Substitutions in a nanobody against a bacterial Rrf2 regulator

The nanobody covered a surface of helices, loops and short strands, where a glutamate-rich patch lay among lysines and arginines. That surface belongs to a bacterial transcriptional regulator of the Rrf2 family. All structures and outcomes here came from computation, and none was measured at the bench.

Target sequence: MKVLNKETDYAVRALISLGMKPDGWVSAKVISGEQAIPYQFLRRILQELIRSGLVESKEGAGGGVRLGKNPAEIGVAEVIEIFQGKVQISECMFRKQLCSNRANCVLRHEIMRIERMVSSEFAKVTIGKLIDDLKAVEAMKG

Starting nanobody: QVQLVESGGGLVQVGGSLRLSCVVSGSIDDIYIMGWYRQAPGKRREMVADIYSSGDAIYAGSVKGRFTISRDNAKKTSYLQMNNVKPEDTGVYYCRLVAKKGYWGQGTQVTVSS

Predicted complex (target, then binder):
């Protein structure tokens, strides 16, 4: 079971990379290299982040991308929502099928409750917090 | 098609109040975030406030204590109550929402006059 799909994982990594560089425009090539994200895939991810307002872009020489929102205000739950919609714990048919019997209804209700709890926890995990944690780890090294 | 229609913008005197509304229409379910951003002439677009489906809200530091965001999930509507407005609050205010994708309104002008 994987809660985060590949797009969400790469999007979070791209946002961290941008947040570590708060002053200036960053090329997609730099992000691709630093985060080991395939360049063409990163380009598509950045387009959606720009459309959603989490990233800004600037064309031309000296251009690139940068954060469009304070990293302390970007929860991982928002990134999950953008790239995969609601958090899904089960790939089984409980989510989109009408309950055909009473046992499926009660289980579906509990799965949905748990999914809401997971989403709430991801809302508390911000890009800013992840950056701060990364900086703390690096400071311990020396 | 999803449409975001802002209303309530206009001219307001320094220290006054204004209420913005954003009504979402179209085939969209489970709106996770409804929010407001603004852009002043010559400046970056900035987040003003976001409100989650839970009712929890986040504010930019520059508006905290003066602005209040709220939402009516049944009506798919968000509200931005702007109190004690300042000249620096002048700009185009954009409604934003997040559900499987991010969506933006066309913006409404707010002008704070002395």

Numbering runs sequentially along each chain, without an antibody scheme. Substitutions always refer to the binder, and each candidate was built from the best design so far and compared with it.

The first candidate was Y32I+V98L+G102P. In CDR1, Y32 had rested on target A77, E78 and E81. In CDR3, V98 had touched target E81, and G102 had grazed target E48, R51 and S52. The predicted effect was much weaker binding. No reliable complex emerged, and the loss could not be assigned to one substitution.

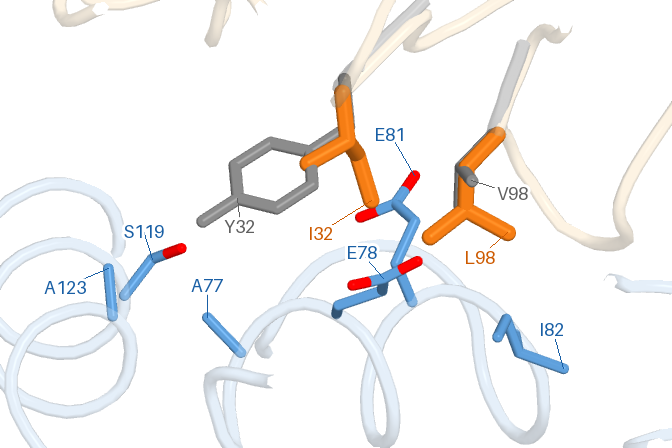
Y32I and V98L overlaid on the earlier pose near target A77, E78 and E81, with old side chains gray, new ones orange and target residues blue. Here and below, any dashes link polar atoms that lie close in one sampled model; the text goes by what most predictions agree on, which may be fewer bonds.

Y52H+G102Q changed a CDR2 tyrosine with no steady contact and the same glycine at the rim. The pair pushed predicted binding sharply downward, leaving the binder's placement uncertain. Both candidates so far had replaced G102, so the loop may need glycine's flexibility, though that was never tested alone.

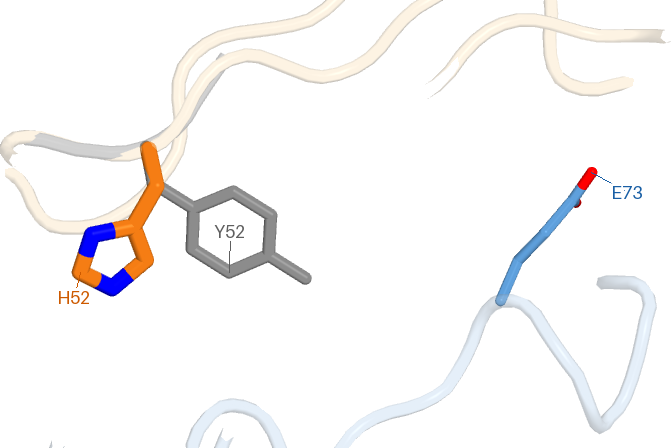
Y52H overlaid on the earlier pose near target E73.

K101G removed a CDR3 lysine that had sat near target R51, another positive charge. Upon this substitution, the modelled complex formed far more readily, and it was kept. G101 made a backbone-to-backbone hydrogen bond with target I82, and binder K100 gained contact with target Q84. Relieving the repulsion probably let the loop settle closer.

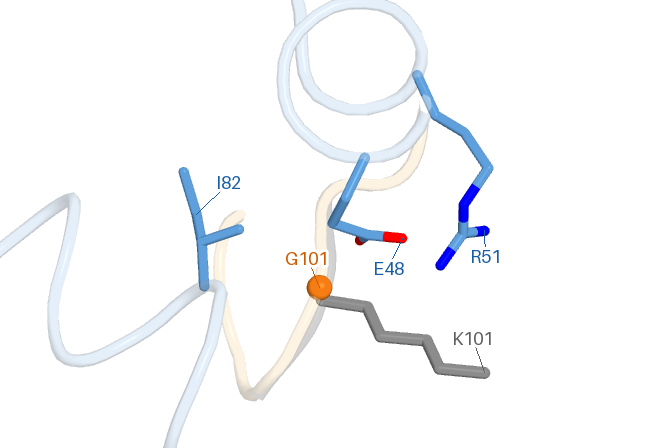
K101G with target E48, R51 and I82.

Y32K put a lysine where the ring had lain against target A77, E78 and E81. With it in place, the binder was predicted to fall far short of the best design so far. No dependable pose was found. Despite the nearby glutamates, nonpolar packing seemed to matter more here than an opposite charge.

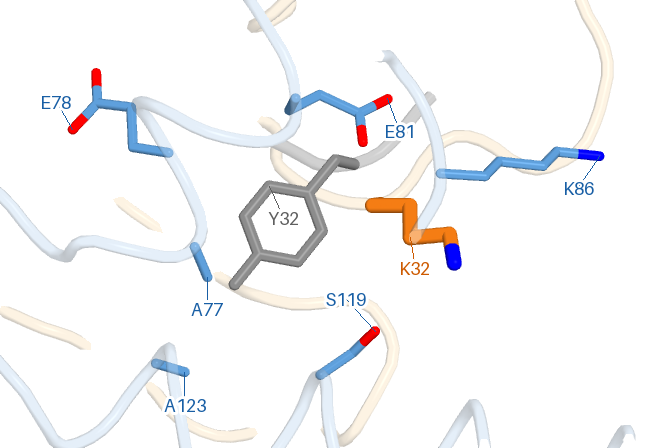
Y32K with target A77, E78, E81 and K86.

I33R replaced the neighboring CDR1 residue, which had leaned on target E78. The expected effect was much weaker binding, with no settled position for the binder. Arginine may have been too long for this spot, and binder R96 already paired with that glutamate.

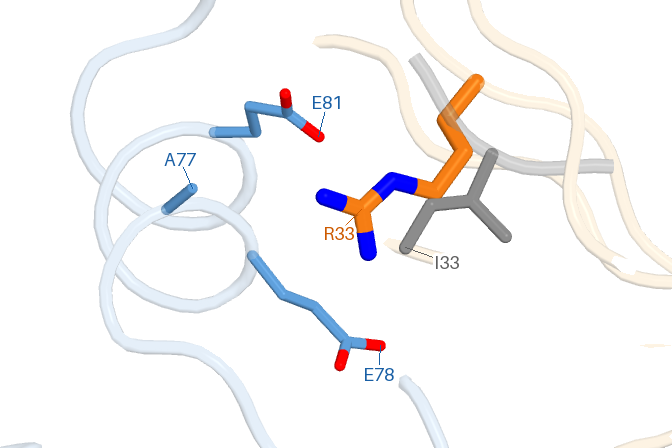
I33R with target A77, E78 and E81.

I58R changed a CDR2 isoleucine that had lain against target E73. It moved predicted binding upward and was carried forward. R58 formed a salt bridge with that glutamate, plausibly a better partner for the charged group than a hydrocarbon side chain had been.

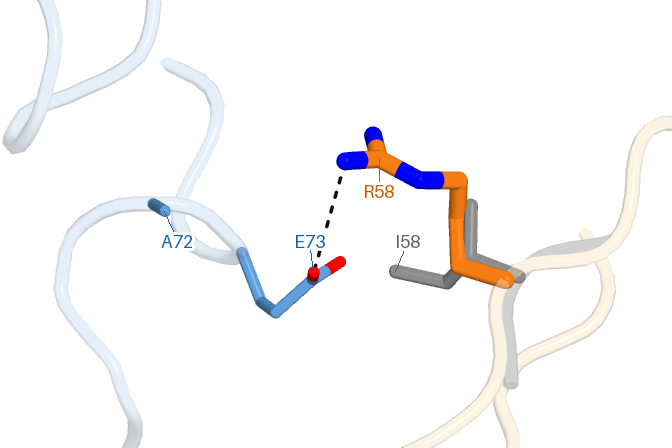
I58R with target A72 and E73.

D56Y replaced a CDR2 aspartate that had no steady hold on the target. Upon this substitution, the modelled complex formed far less readily and had no trustworthy pose. The contacts did not explain the loss.

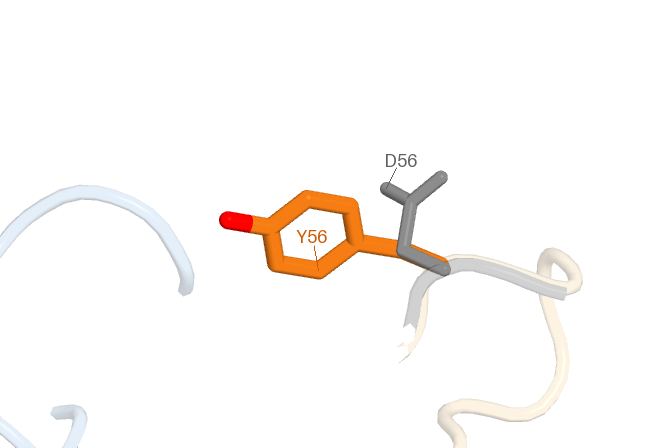
D56Y, with no target residue near enough to draw.

Y32F+I33T+V98L altered three residues over the acidic patch. Y32 had covered target A77, E78 and E81, I33 had touched E78, and V98 now lay against E78 and E81. With these in place, the binder was predicted to outbind the best design so far, and all three were kept. F32 lay against target E81, G85 and K86, T33 hydrogen-bonded to E81, and L98 reached I82 as well.

Elsewhere, binder M47 met target K69 and binder Y52 met target A123. Binder R58 traded its salt bridge for a hydrogen bond to the A123 backbone, and binder D30 left target K86. The fit around E81 had probably improved, but no single substitution could take the credit.

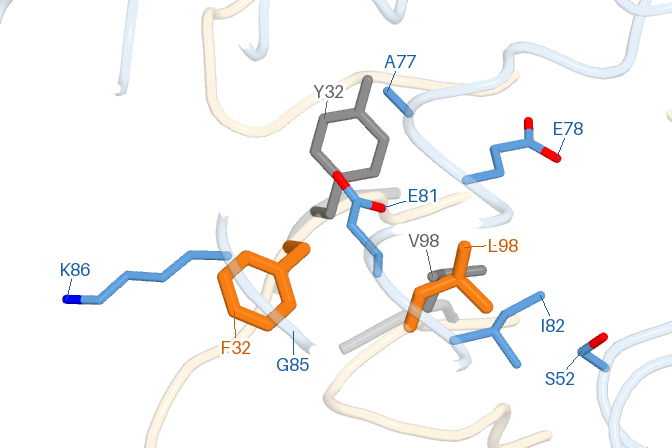
Y32F and V98L with target E78, E81, I82, G85 and K86.

Y52D removed a ring that by now rested on target A77, E78 and A123 and hydrogen-bonded to E78. The likely effect was a large drop in predicted binding, and no reliable complex remained. Aspartate probably lost the packing while bringing negative charge toward a glutamate.

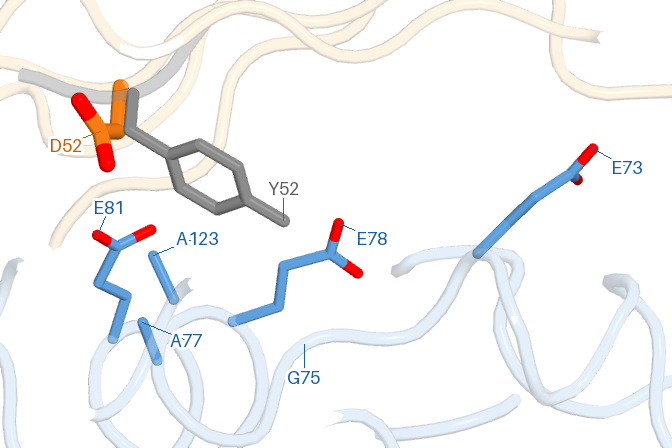
Y52D overlaid on the earlier pose near target A77, E78 and A123.

K100G removed a CDR3 side chain at a position that touched target Q84 and shared a backbone hydrogen bond with target E81. It drove predicted binding steeply downward, with the pose unresolved. Glycine can make the same backbone bond, so lost packing or a looser loop was the likelier cause.

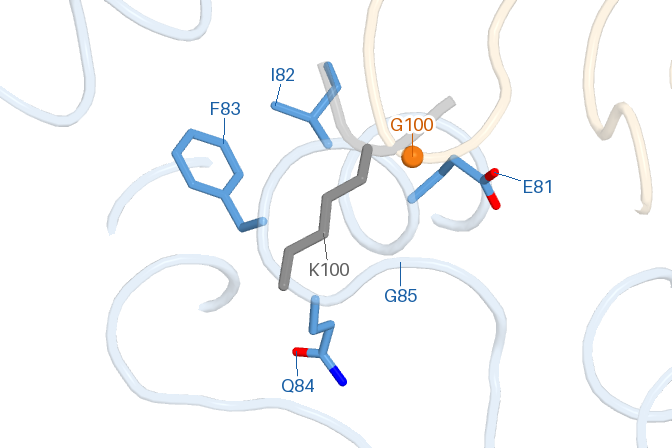
K100G with target E81, Q84 and G85.

D56Y+K100G combined that substitution with one at D56, which now hydrogen-bonded to target S120. Upon these changes, the modelled complex formed much less readily. Y56 lay against target S120, A123 and K124, and binder S53 and R58 gained hydrogen bonds. However, G100 had no steady contact, and framework R44 lost target E56, R66 and L67. The new contacts apparently could not offset those losses.

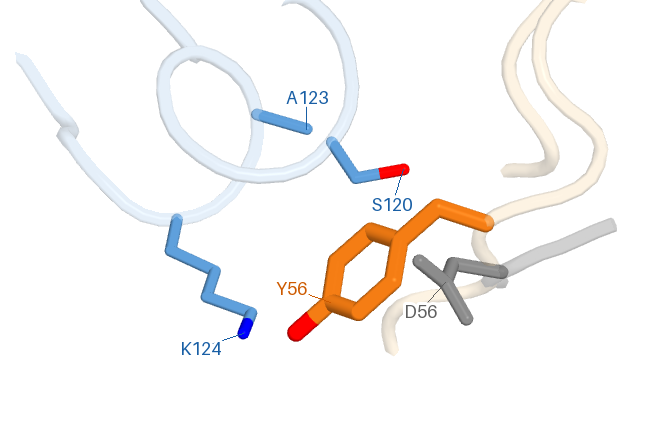
D56Y with target S120, A123 and K124.

Y52R+L98N+K100Y changed three contact residues: Y52 on target A77, E78 and A123, L98 on E78, E81 and I82, and K100 on E81 and Q84. With them in place, the binder was predicted to trail the best design so far by a wide margin. It had no credible pose, and any of the three could have been responsible.

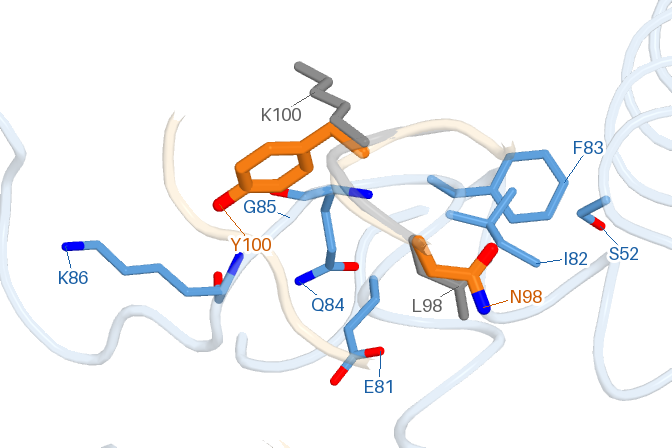
K100Y and L98N overlaid on the earlier pose near target E81, I82 and Q84.

R58I+L98I+G101K restored two starting residues and reshaped the leucine. R58 had touched target E73 and A123, L98 had covered E78, E81 and I82, and G101 had bonded to the I82 backbone. The expected effect was far weaker binding. No firm placement was found, which fitted the undoing of two earlier gains and left L98I's own effect unknown.

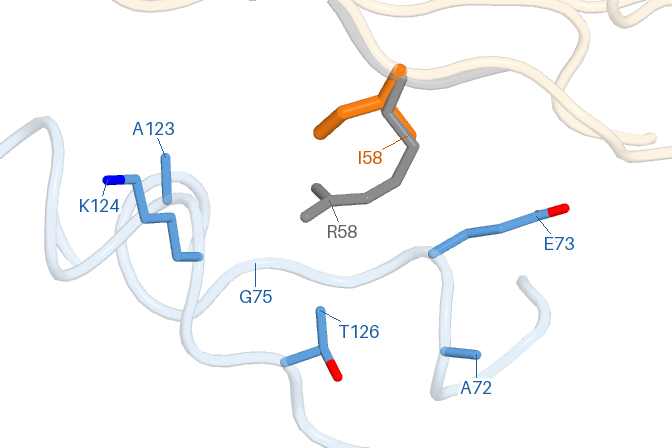
R58I overlaid on the earlier pose near target E73 and A123.

A57T+K100G changed a CDR2 alanine with no steady contact and the lysine beside target E81 and Q84. The pair sent predicted binding far downward. T57 made no steady contact either, while G100 kept a backbone bond to E81 but lost Q84. Binder F32 slid from target G85 and K86 toward A77 and E78, and binder T33 lost its backbone bond to E81. K100G was the likely cause, since it had also done badly alone.

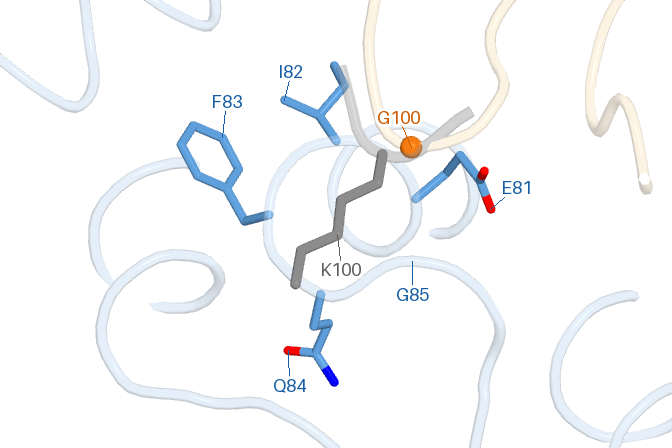
K100G with target E81, Q84 and G85.

S54E+L98F+G102V involved S54, which had brushed target S120, L98 on target E78, E81 and I82, and G102, which had skimmed target R51 and S52. Upon these substitutions, the modelled complex formed far less readily and lacked a convincing pose. Crowding in CDR3 was plausible, but the three effects could not be separated.

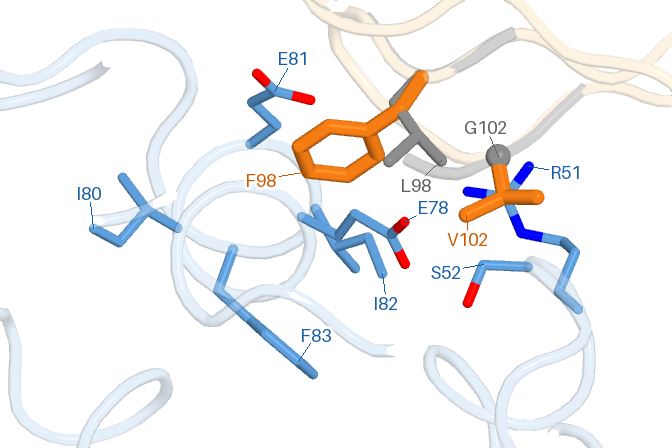
L98F and G102V overlaid on the earlier pose near target R51, S52, E81 and I82.

L98N alone placed a polar side chain of similar size where leucine had covered target E78, E81 and I82. With it in place, the binder was predicted to do much worse than the best design so far. The pose became uncertain, suggesting a need for nonpolar contact with I82 and the glutamates' carbon chains.

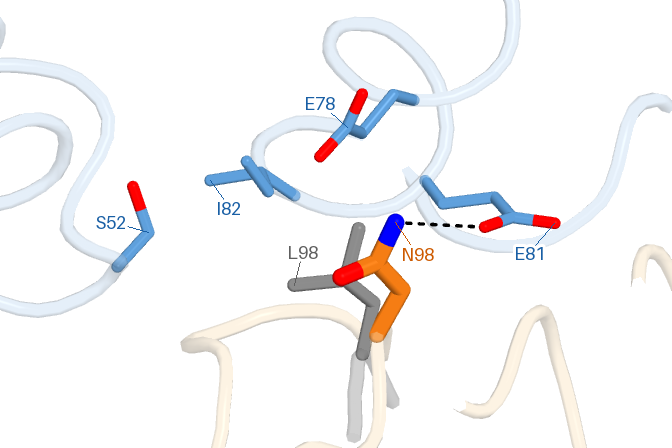
L98N with target E78, E81 and I82.

F32L+A57T replaced the ring on target E81, G85 and K86, along with the alanine that had no steady contact. The predicted effect was stronger binding, and both were kept. L32 held the same partners, and T57 still had none. Binder D30 regained target K86, binder Y52 hydrogen-bonded to the backbone of target G75, and binder S54 settled on target S120. Either substitution may have allowed this closer seating.

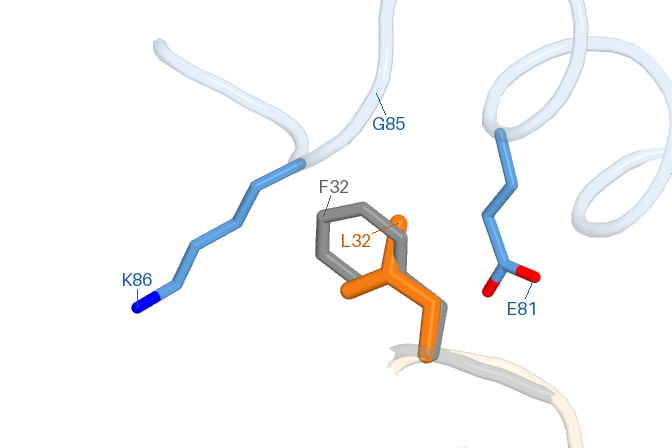
F32L with target E81, G85 and K86.

S53F+D56Q changed two CDR2 residues. S53 had barely reached target E81, while D56 had hydrogen-bonded to target S120 and touched A123. The pair left predicted binding essentially where it was and was not kept. F53 met target K86, Q56 retained the S120 bond and reached K124, and binder Y52 touched target G75. The added contacts brought no evident benefit.

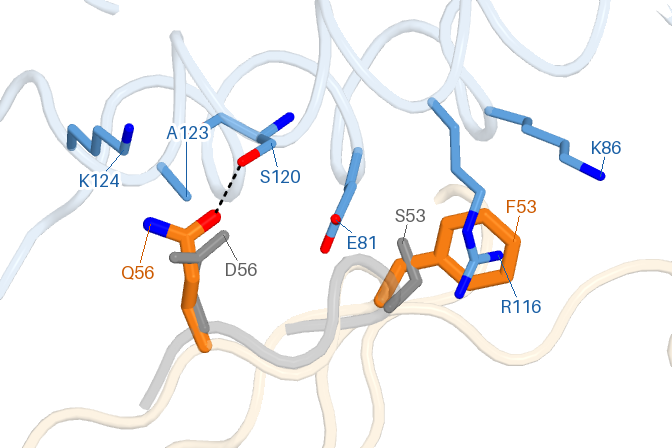
D56Q and S53F with target E81, K86, S120 and K124.

The best design overall therefore carried Y32L+I33T+A57T+I58R+V98L+K101G. It had a confidently modelled interface and was predicted to bind far better than the starting nanobody.

Final nanobody: QVQLVESGGGLVQVGGSLRLSCVVSGSIDDILTMGWYRQAPGKRREMVADIYSSGDTRYAGSVKGRFTISRDNAKKTSYLQMNNVKPEDTGVYYCRLLAKGGYWGQGTQVTVSS

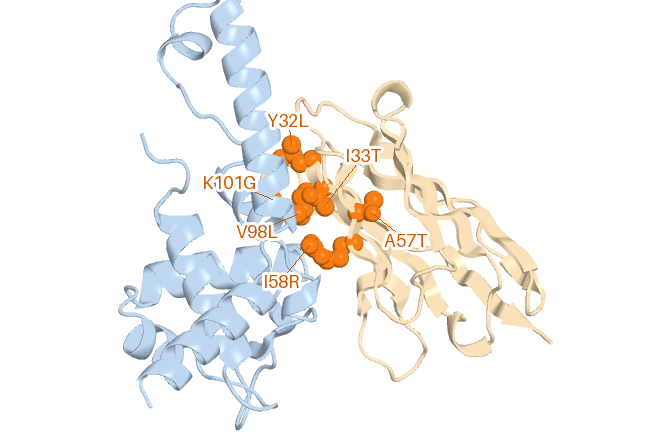
The final complex, with the target pale blue, the binder pale orange and side chains that differ from the start as orange spheres.

The predictions favor a binder that surrounds target E78 and E81 with nonpolar packing and hydrogen bonds. That means leucine or phenylalanine at binder position 32, leucine at 98 and tyrosine at 52, with threonine at 33 supported only in combination. They also favor arginine at 58 near target E73 and A123, lysine at 100 against target Q84, and glycine at 101 along the I82 backbone. Binder R44, D50 and R96 formed salt bridges with target E56, K69 and E78 respectively, though they were never varied.

The predictions disfavor lysine at binder position 32 and arginine at 33, despite the acidic surface, and lysine at 101 beside target R51. They also argue against aspartate at 52, tyrosine at 56, asparagine at 98 and glycine at 100. Every candidate that replaced binder G102 fared much worse, always alongside other changes, so keeping that glycine is the cautious choice.